# Nanobody replacements against a Bacteroides fragilis BF3164 family lipoprotein

Target, a BF3164 family lipoprotein from Bacteroides fragilis: MNRVYAYSDSIFYGSGTFESGLIAKCNQKEILNQYLPFPHTEQAVNRDVNYLLFQGDLIMKPDKKRFAYLAYECDLLSIQKVVNDTCLESVVHLNTYTPVFENQSINEVSSVDVSADSPKGFLRGVATEKYIYALYSGQIGKNKPIANEVYVFDWEGRAVKKVILDRWGVCISVDSNDERLCLMTKETDGGEERYHYYCYQLN

Starting nanobody, numbered sequentially along the chain: EVQLQASGGGLVQAGGSLRLSCAASRSIFDFFESGWYRQAPGKQRELVASIEVDDDINYPDSVKGRFAISRDNAENTVYLQMNSLKPEDTAVYYCNTELLRPAEFWGQGTQVTVSS

The two are predicted to dock like this:
Amino acid sequence: MNRVYAYSDSIFYGSGTFESGLIAKCNQKEILNQYLPFPHTEQAVNRDVNYLLFQGDLIMKPDKKRFAYLAYECDLLSIQKVVNDTCLESVVHLNTYTPVFENQSINEVSSVDVSADSPKGFLRGVATEKYIYALYSGQIGKNKPIANEVYVFDWEGRAVKKVILDRWGVCISVDSNDERLCLMTKETDGGEERYHYYCYQLN
Amino acid sequence: EVQLQASGGGLVQAGGSLRLSCAASRSIFDFFESGWYRQAPGKQRELVASIEVDDDINYPDSVKGRFAISRDNAENTVYLQMNSLKPEDTAVYYCNTELLRPAEFWGQGTQVTVSS
Repeated sequence: MNRVYAYSDSIFYGSGTFESGLIAKCNQKEILNQYLPFPHTEQAVNRDVNYLLFQGDLIMKPDKKRFAYLAYECDLLSIQKVVNDTCLESVVHLNTYTPVFENQSINEVSSVDVSADSPKGFLRGVATEKYIYALYSGQIGKNKPIANEVYVFDWEGRAVKKVILDRWGVCISVDSNDERLCLMTKETDGGEERYHYYCYQLN
Repeated sequence: EVQLQASGGGLVQAGGSLRLSCAASRSIFDFFESGWYRQAPGKQRELVASIEVDDDINYPDSVKGRFAISRDNAENTVYLQMNSLKPEDTAVYYCNTELLRPAEFWGQGTQVTVSS
């Protein structure tokens, strides 16, 4: 699901399928600007395949002055700063690999097969005024959509700590004072999904 | 991109000491974890010491109390102080740093030889 944030009554920032960037500034009618260009790939790919490869989680800082972007299929992490009222300027860019994939597009139908040998990136990010908490996989293989590692960054992109949880989950939350992290786990039984929460003290 | 330079190895008699150094080409605050590993002939590489960005330190029982990992932020260097060395500590020692798994970087090895 694409994330959209209301920055003001008239300005929104979001992630989605855009022509030249992973983040767009828009109003109620149109895209005004795009930010965070697609990483380079050895194979030339179209816009839709670029999105499938580099889609991610967009997180607004509570004070609205910064955004973090966390890609699902690789270790792309970007921190954007709001400048000149409503423009974004990249202040942190981490990306050490791109997805291993085969372009499966046929005619006008865009498709991509991301290899099981391609390490998965981030599942979910949440943030407070101090920190960005990133639930991160880094694993290859079938069970890519769960993780037990939370990488913590400050808003200048500096490493703060790594939290190894005793359970694998799909989503996290953190309270506003950086004291408690909760992990949501998912269990499928007979076609029905069940969710459980496990909470951890951070201090 | 990230380069690690390990040094400080050599030949030492049992009971002696050595200090290994691992100088990084960029700030060690960029990494969540740094560590030292060793590999003796015919054996698998094993962890010797690790230090996390928040100063959480880990040693295996085989070296605990004899080895100490530390870092100097101003010098972008991670150290391994090895005391009370034994012949079974003879190995090639490697340093590494980890950004986000699997993005990790390794130095070239430095030989430590402990004579009886």

All structures and changes in binding described here came from computation, not experiment.

## E33D and L100Y

The binder's E33, in CDR1, formed a salt bridge with target K162, while L100, in CDR3, lay against target L94, F122, Y136 and Y151. For the E33D/L100Y mutant, predicted affinity fell far below that of the starting design. No reliable pose emerged, leaving it unclear whether the shorter acid or the bulkier ring was responsible.

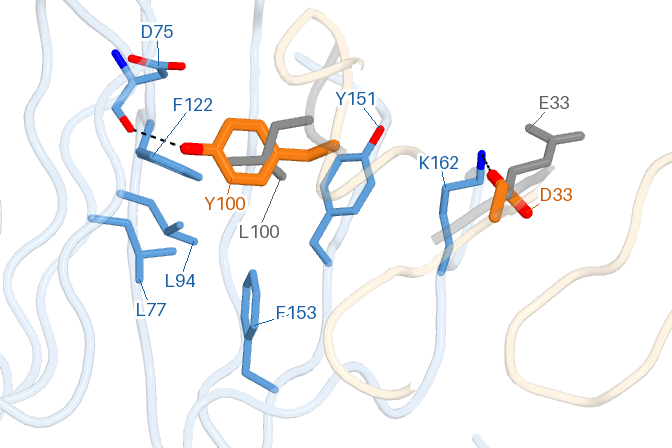
L100Y and E33D near target F122, Y151 and K162, with old side chains gray, new ones orange and target residues blue. Only one of the repeated predictions is pictured each time, with dashes for its possible hydrogen bonds; the description keeps to bonds found in a majority of the models.

## L99W

L99 in CDR3 touched only target L94. L99W rendered the binder far more potent in the prediction and became the working design. The tryptophan reached target D75, T96 and F153 as well, and CDR1 gained contacts, although the binder's E98 lost its salt bridge to target K162. The broad indole probably covered surface that leucine had left open.

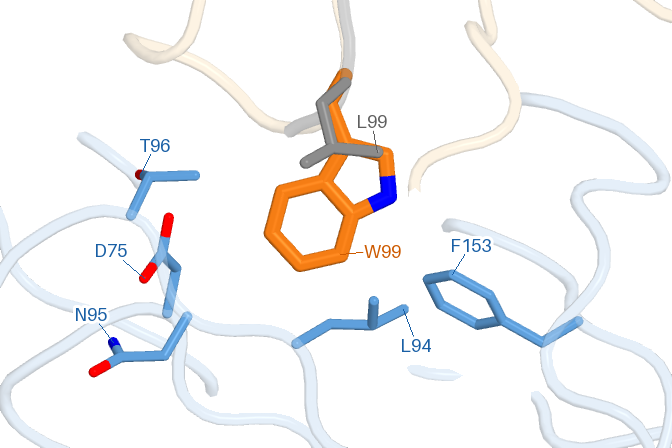
L99W beside target D75, L94, T96 and F153.

## L100S and R101F

L100 rested against the target's aromatic F122, Y136 and Y151. Its neighbor R101 paired with target E149 and hydrogen-bonded to Y136, S137 and Y151. Together, L100S and R101F badly hurt predicted binding. The pose was uncertain, and losing either the hydrophobic contact or the charge could have been the cause.

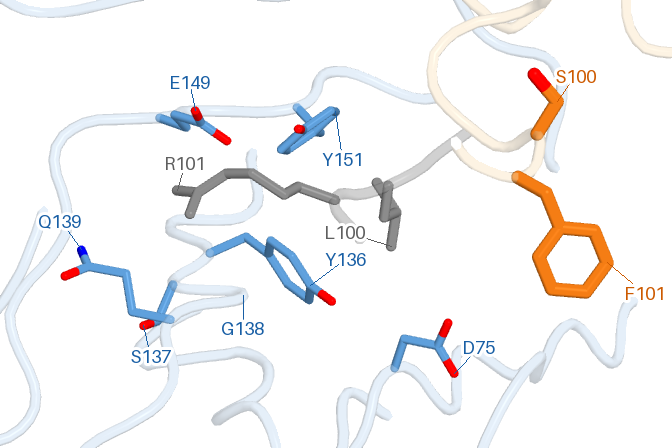
R101F and L100S, overlaid on the earlier design's pose, near target Y136, E149 and Y151.

## I28F and F32I

In CDR1, I28 touched target L94, and F32 lay across target Y151, F153, A159, K161 and K162. Incorporating I28F and F32I reduced predicted affinity. F28 found no stable contact, I32 kept only target Y151 and K162, and the binder's D30 lost a hydrogen bond to target A159. Either replacement may have loosened the loop.

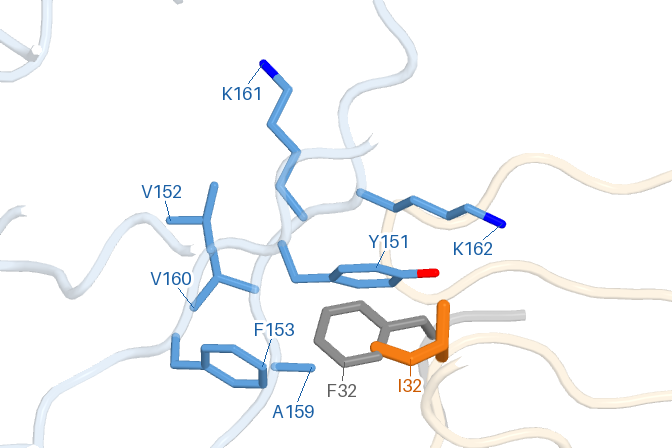
F32I beside target Y151, F153 and K162.

## F29S and P102A

F29 in CDR1 contacted target L94 and T96, and P102 in CDR3 met target P119. For modelled binding, F29S with P102A was beneficial, and both were carried forward. S29 merely grazed target A159, but A102 added target Y97 and G138, while the binder's W99 reached target L77. The smaller residues may have let the loops settle more closely, though neither was tested alone.

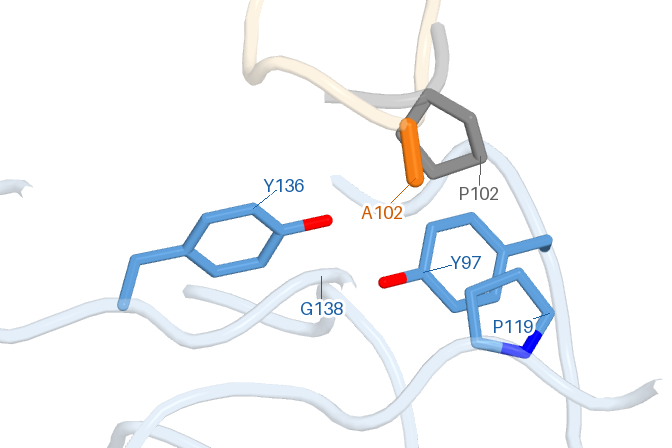
P102A beside target Y97, P119 and G138.

## F32V and W99K

F32 covered the target strands around Y151 and K161, and W99 spanned target D75, L77, L94, T96 and F153. The predicted consequence of F32V with W99K was greatly weakened binding. No dependable pose was found, plausibly because both large rings had gone at once.

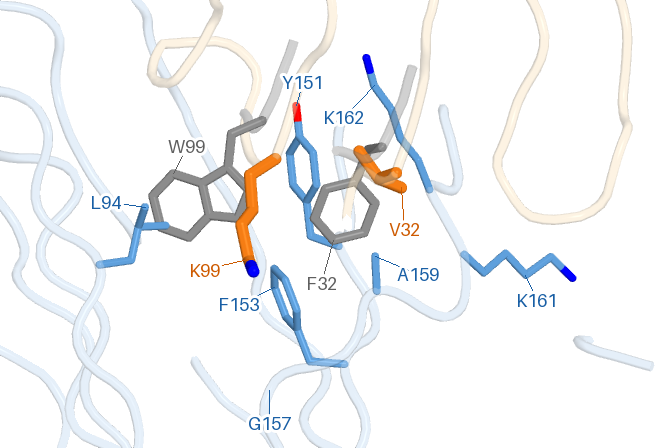
F32V and W99K near target L94, Y151 and F153.

## R101K

R101 formed a salt bridge with target E149, touched G138 and hydrogen-bonded to the S137 backbone. For the R101K mutant, predicted affinity stayed about level, and the working design kept arginine. Lysine lost the target S137 and G138 contacts but retained the salt bridge and a main-chain hydrogen bond to target Y151, suggesting that positive charge mattered more than the guanidinium group itself.

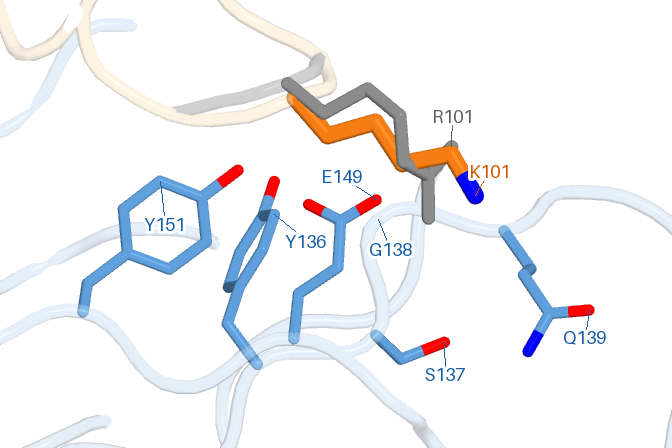
R101K beside target S137, E149 and Y151.

## D54H

D54 in CDR2 sat against target K161. D54H made the binder less potent in the model. Histidine only brushed target V160 and K161. An acid probably suited the neighboring lysine better, although no salt bridge had been modelled.

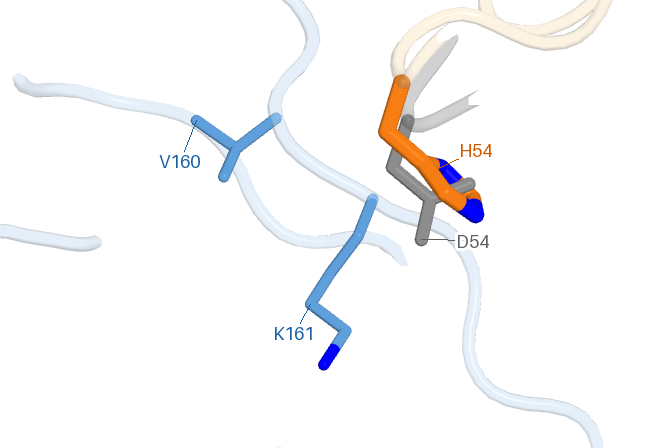
D54H beside target V160 and K161.

## W99M

W99 bridged target D75, L77, L94, T96 and F153. W99M was evaluated alone and severely hurt predicted binding. Methionine touched only target L94, just as the original leucine had, and new polar contacts from the binder's E98 did not compensate. This site apparently needed the ring's breadth as well as hydrophobicity.

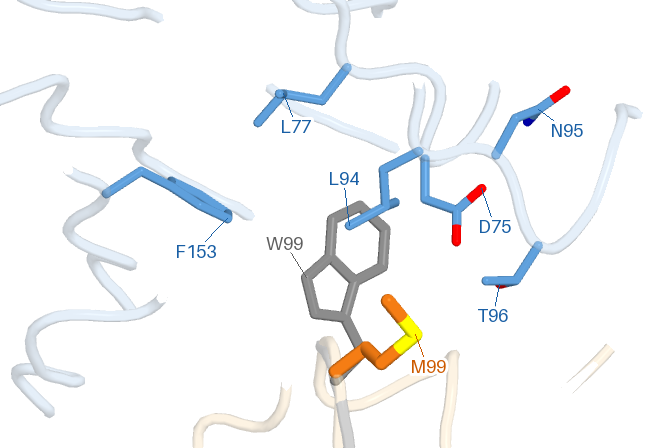
W99M beside target L77, L94 and F153.

## D30E and E98L

D30 in CDR1 grazed target A159, and E98 in CDR3 was marginally in contact with target K162. Incorporating D30E and E98L left predicted affinity essentially unaltered, and neither was kept. E30 remained peripheral and L98 made no lasting contact, so neither original acid appeared to contribute much.

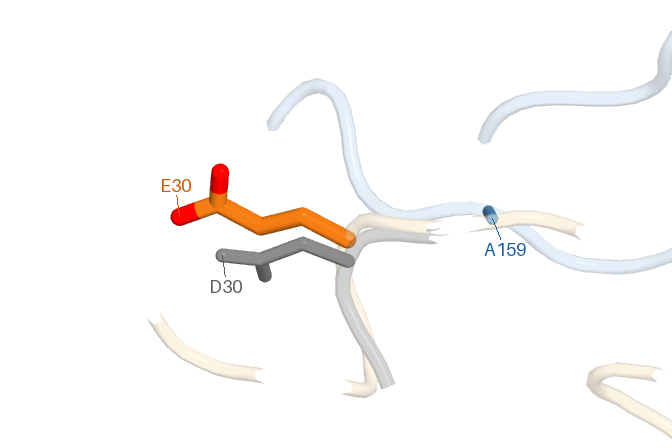
D30E beside target A159.

## F32Q

F32 lay over target Y151, V152, F153, A159, K161 and K162. As far as predicted binding went, F32Q was strongly detrimental. Glutamine retained only target Y151 and A159. A flexible amide was presumably a poor match for a surface of aromatic rings and lysine methylene groups.

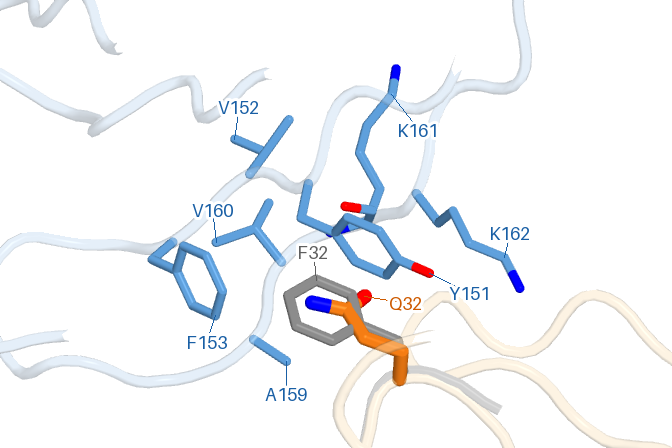
F32Q beside target Y151, F153 and A159.

## F32L

This mutant placed leucine where the binder's F32 met the same aromatic and lysine side chains. The computed consequence was much weaker binding. With no trustworthy pose, the contacts could not be compared, but keeping hydrophobicity without the flat ring seemed insufficient.

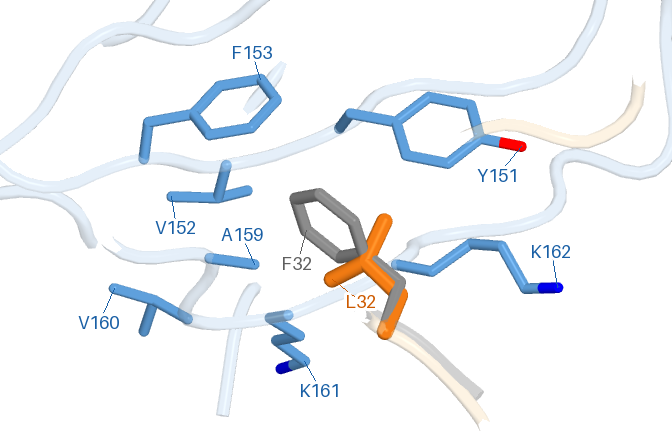
F32L near target Y151, F153 and K161.

## S29D and L100N

S29 lightly touched target A159, and L100 sat against target F122, Y136 and Y151. For the S29D/L100N mutant, predicted affinity fell steeply. D29 stayed at the margin. N100 hydrogen-bonded to target D75 and Y136 but lost F122, while the binder's W99 lost target D75 and L77. The new hydrogen bonds probably failed to repay the lost nonpolar contact, though S29D may have contributed.

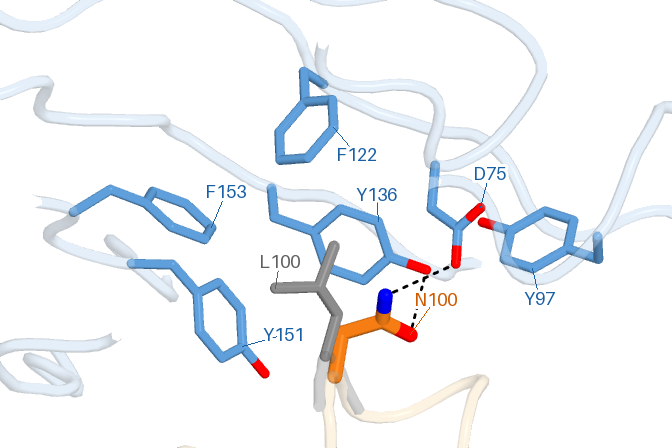
L100N beside target D75, F122 and Y136.

## D30Y

D30 had only a glancing contact with target A159. D30Y rendered the binder more potent in the prediction and joined the working design. Tyrosine reached target V92, G157 and R158, while the binder's S29 gained contact with target R158 and a backbone-to-backbone hydrogen bond with A159. The ring likely anchored CDR1 against this target loop.

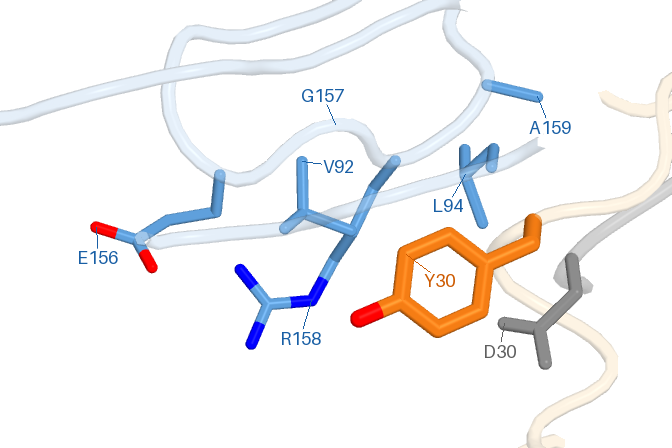
D30Y beside target V92, G157 and R158.

## S29W and F32V

S29 touched target R158 and hydrogen-bonded to A159, while F32 occupied its patch around target Y151 and F153. The combination of S29W and F32V greatly hurt modelled binding. W29 preserved the serine's contacts, but V32 kept only target Y151, and the binder's Y30 lost target V92 and R158. Given the earlier single replacements at position 32, F32V was the likelier cause.

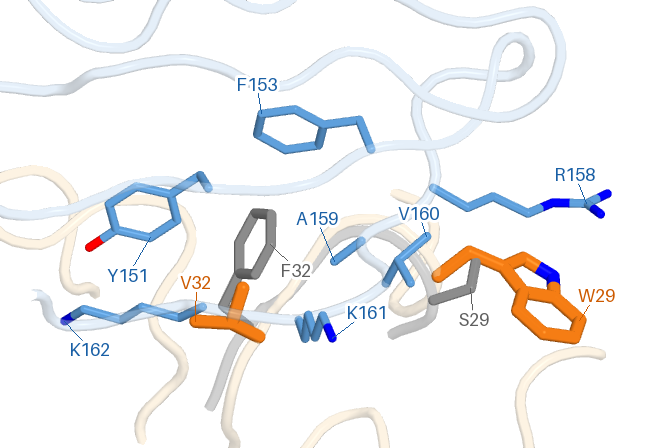
F32V and S29W near target Y151, R158 and A159.

## Y30T and E33Q

Y30 lay against target V92, G157 and R158, whereas the binder's E33 no longer had a persistent partner. Incorporating Y30T and E33Q lowered predicted affinity. T30 only skimmed target L94, G157 and A159, and Q33 stayed unengaged. Losing the tyrosine's reach was the more plausible explanation, though it was not isolated.

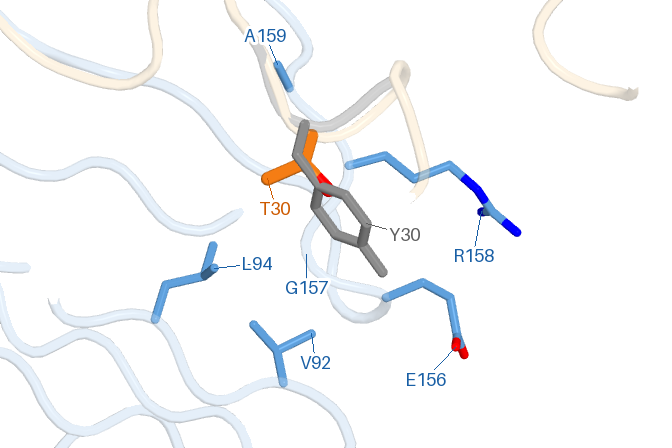
Y30T beside target V92, G157 and R158.

## A103F

A103 in CDR3 touched target T96. For predicted binding, A103F was detrimental. Phenylalanine kept that contact and added target Y97, so the contacts did not account for the decline.

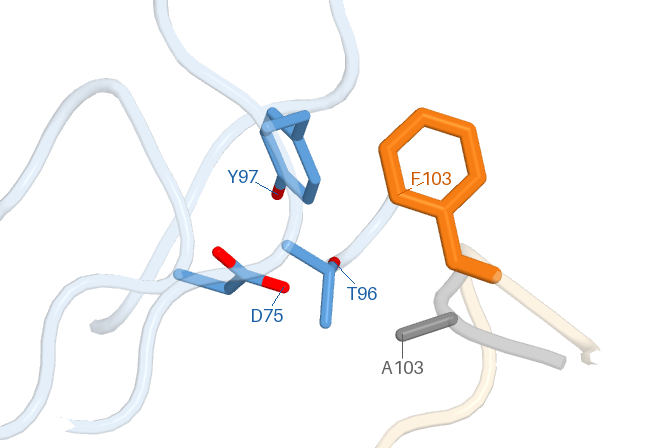
A103F beside target T96 and Y97.

## The resulting design

The best design carried F29S, D30Y, L99W and P102A. It was predicted to bind far better than the starting nanobody, with a confidently modelled interface.

Final sequence: EVQLQASGGGLVQAGGSLRLSCAASRSISYFFESGWYRQAPGKQRELVASIEVDDDINYPDSVKGRFAISRDNAENTVYLQMNSLKPEDTAVYYCNTEWLRAAEFWGQGTQVTVSS

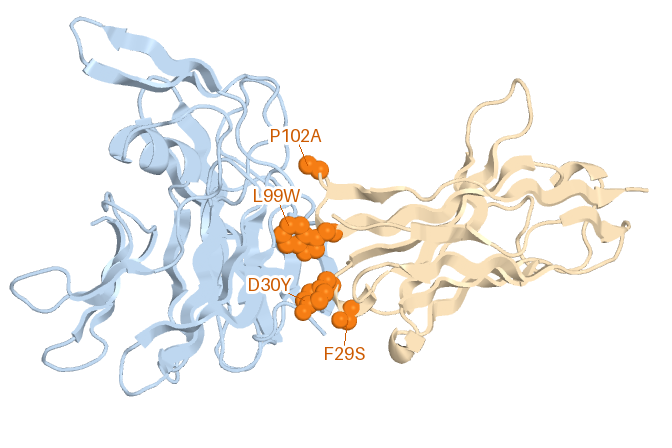
The final complex, with the target pale blue, the binder pale orange and side chains differing from the start as orange spheres.

## What the predictions favored

The predictions favored aromatic side chains at binder positions 32, 99 and 30. F32 covered the target strands bearing Y151, F153, K161 and K162, W99 spanned target L77, L94, T96 and F153, and Y30 reached target V92 and R158. Single replacements supported each, and aliphatic substitutes at 32 and 99 were costly.

Around these, the models favored a positive charge at binder position 101 facing target E149, and aspartate over histidine at 54 beside target K161. Leucine seemed to suit position 100, against the target's aromatic cluster, and small residues suited 29 and 102, although these positions were only ever changed in pairs.

The main things to avoid were removing the aromatic rings, trading nonpolar contact for polar groups, and placing a bulky ring at binder position 103. The salt bridge between binder E98 and target K162 appeared in several mutants predicted to be weaker, and offered no substitute for the aromatic contacts.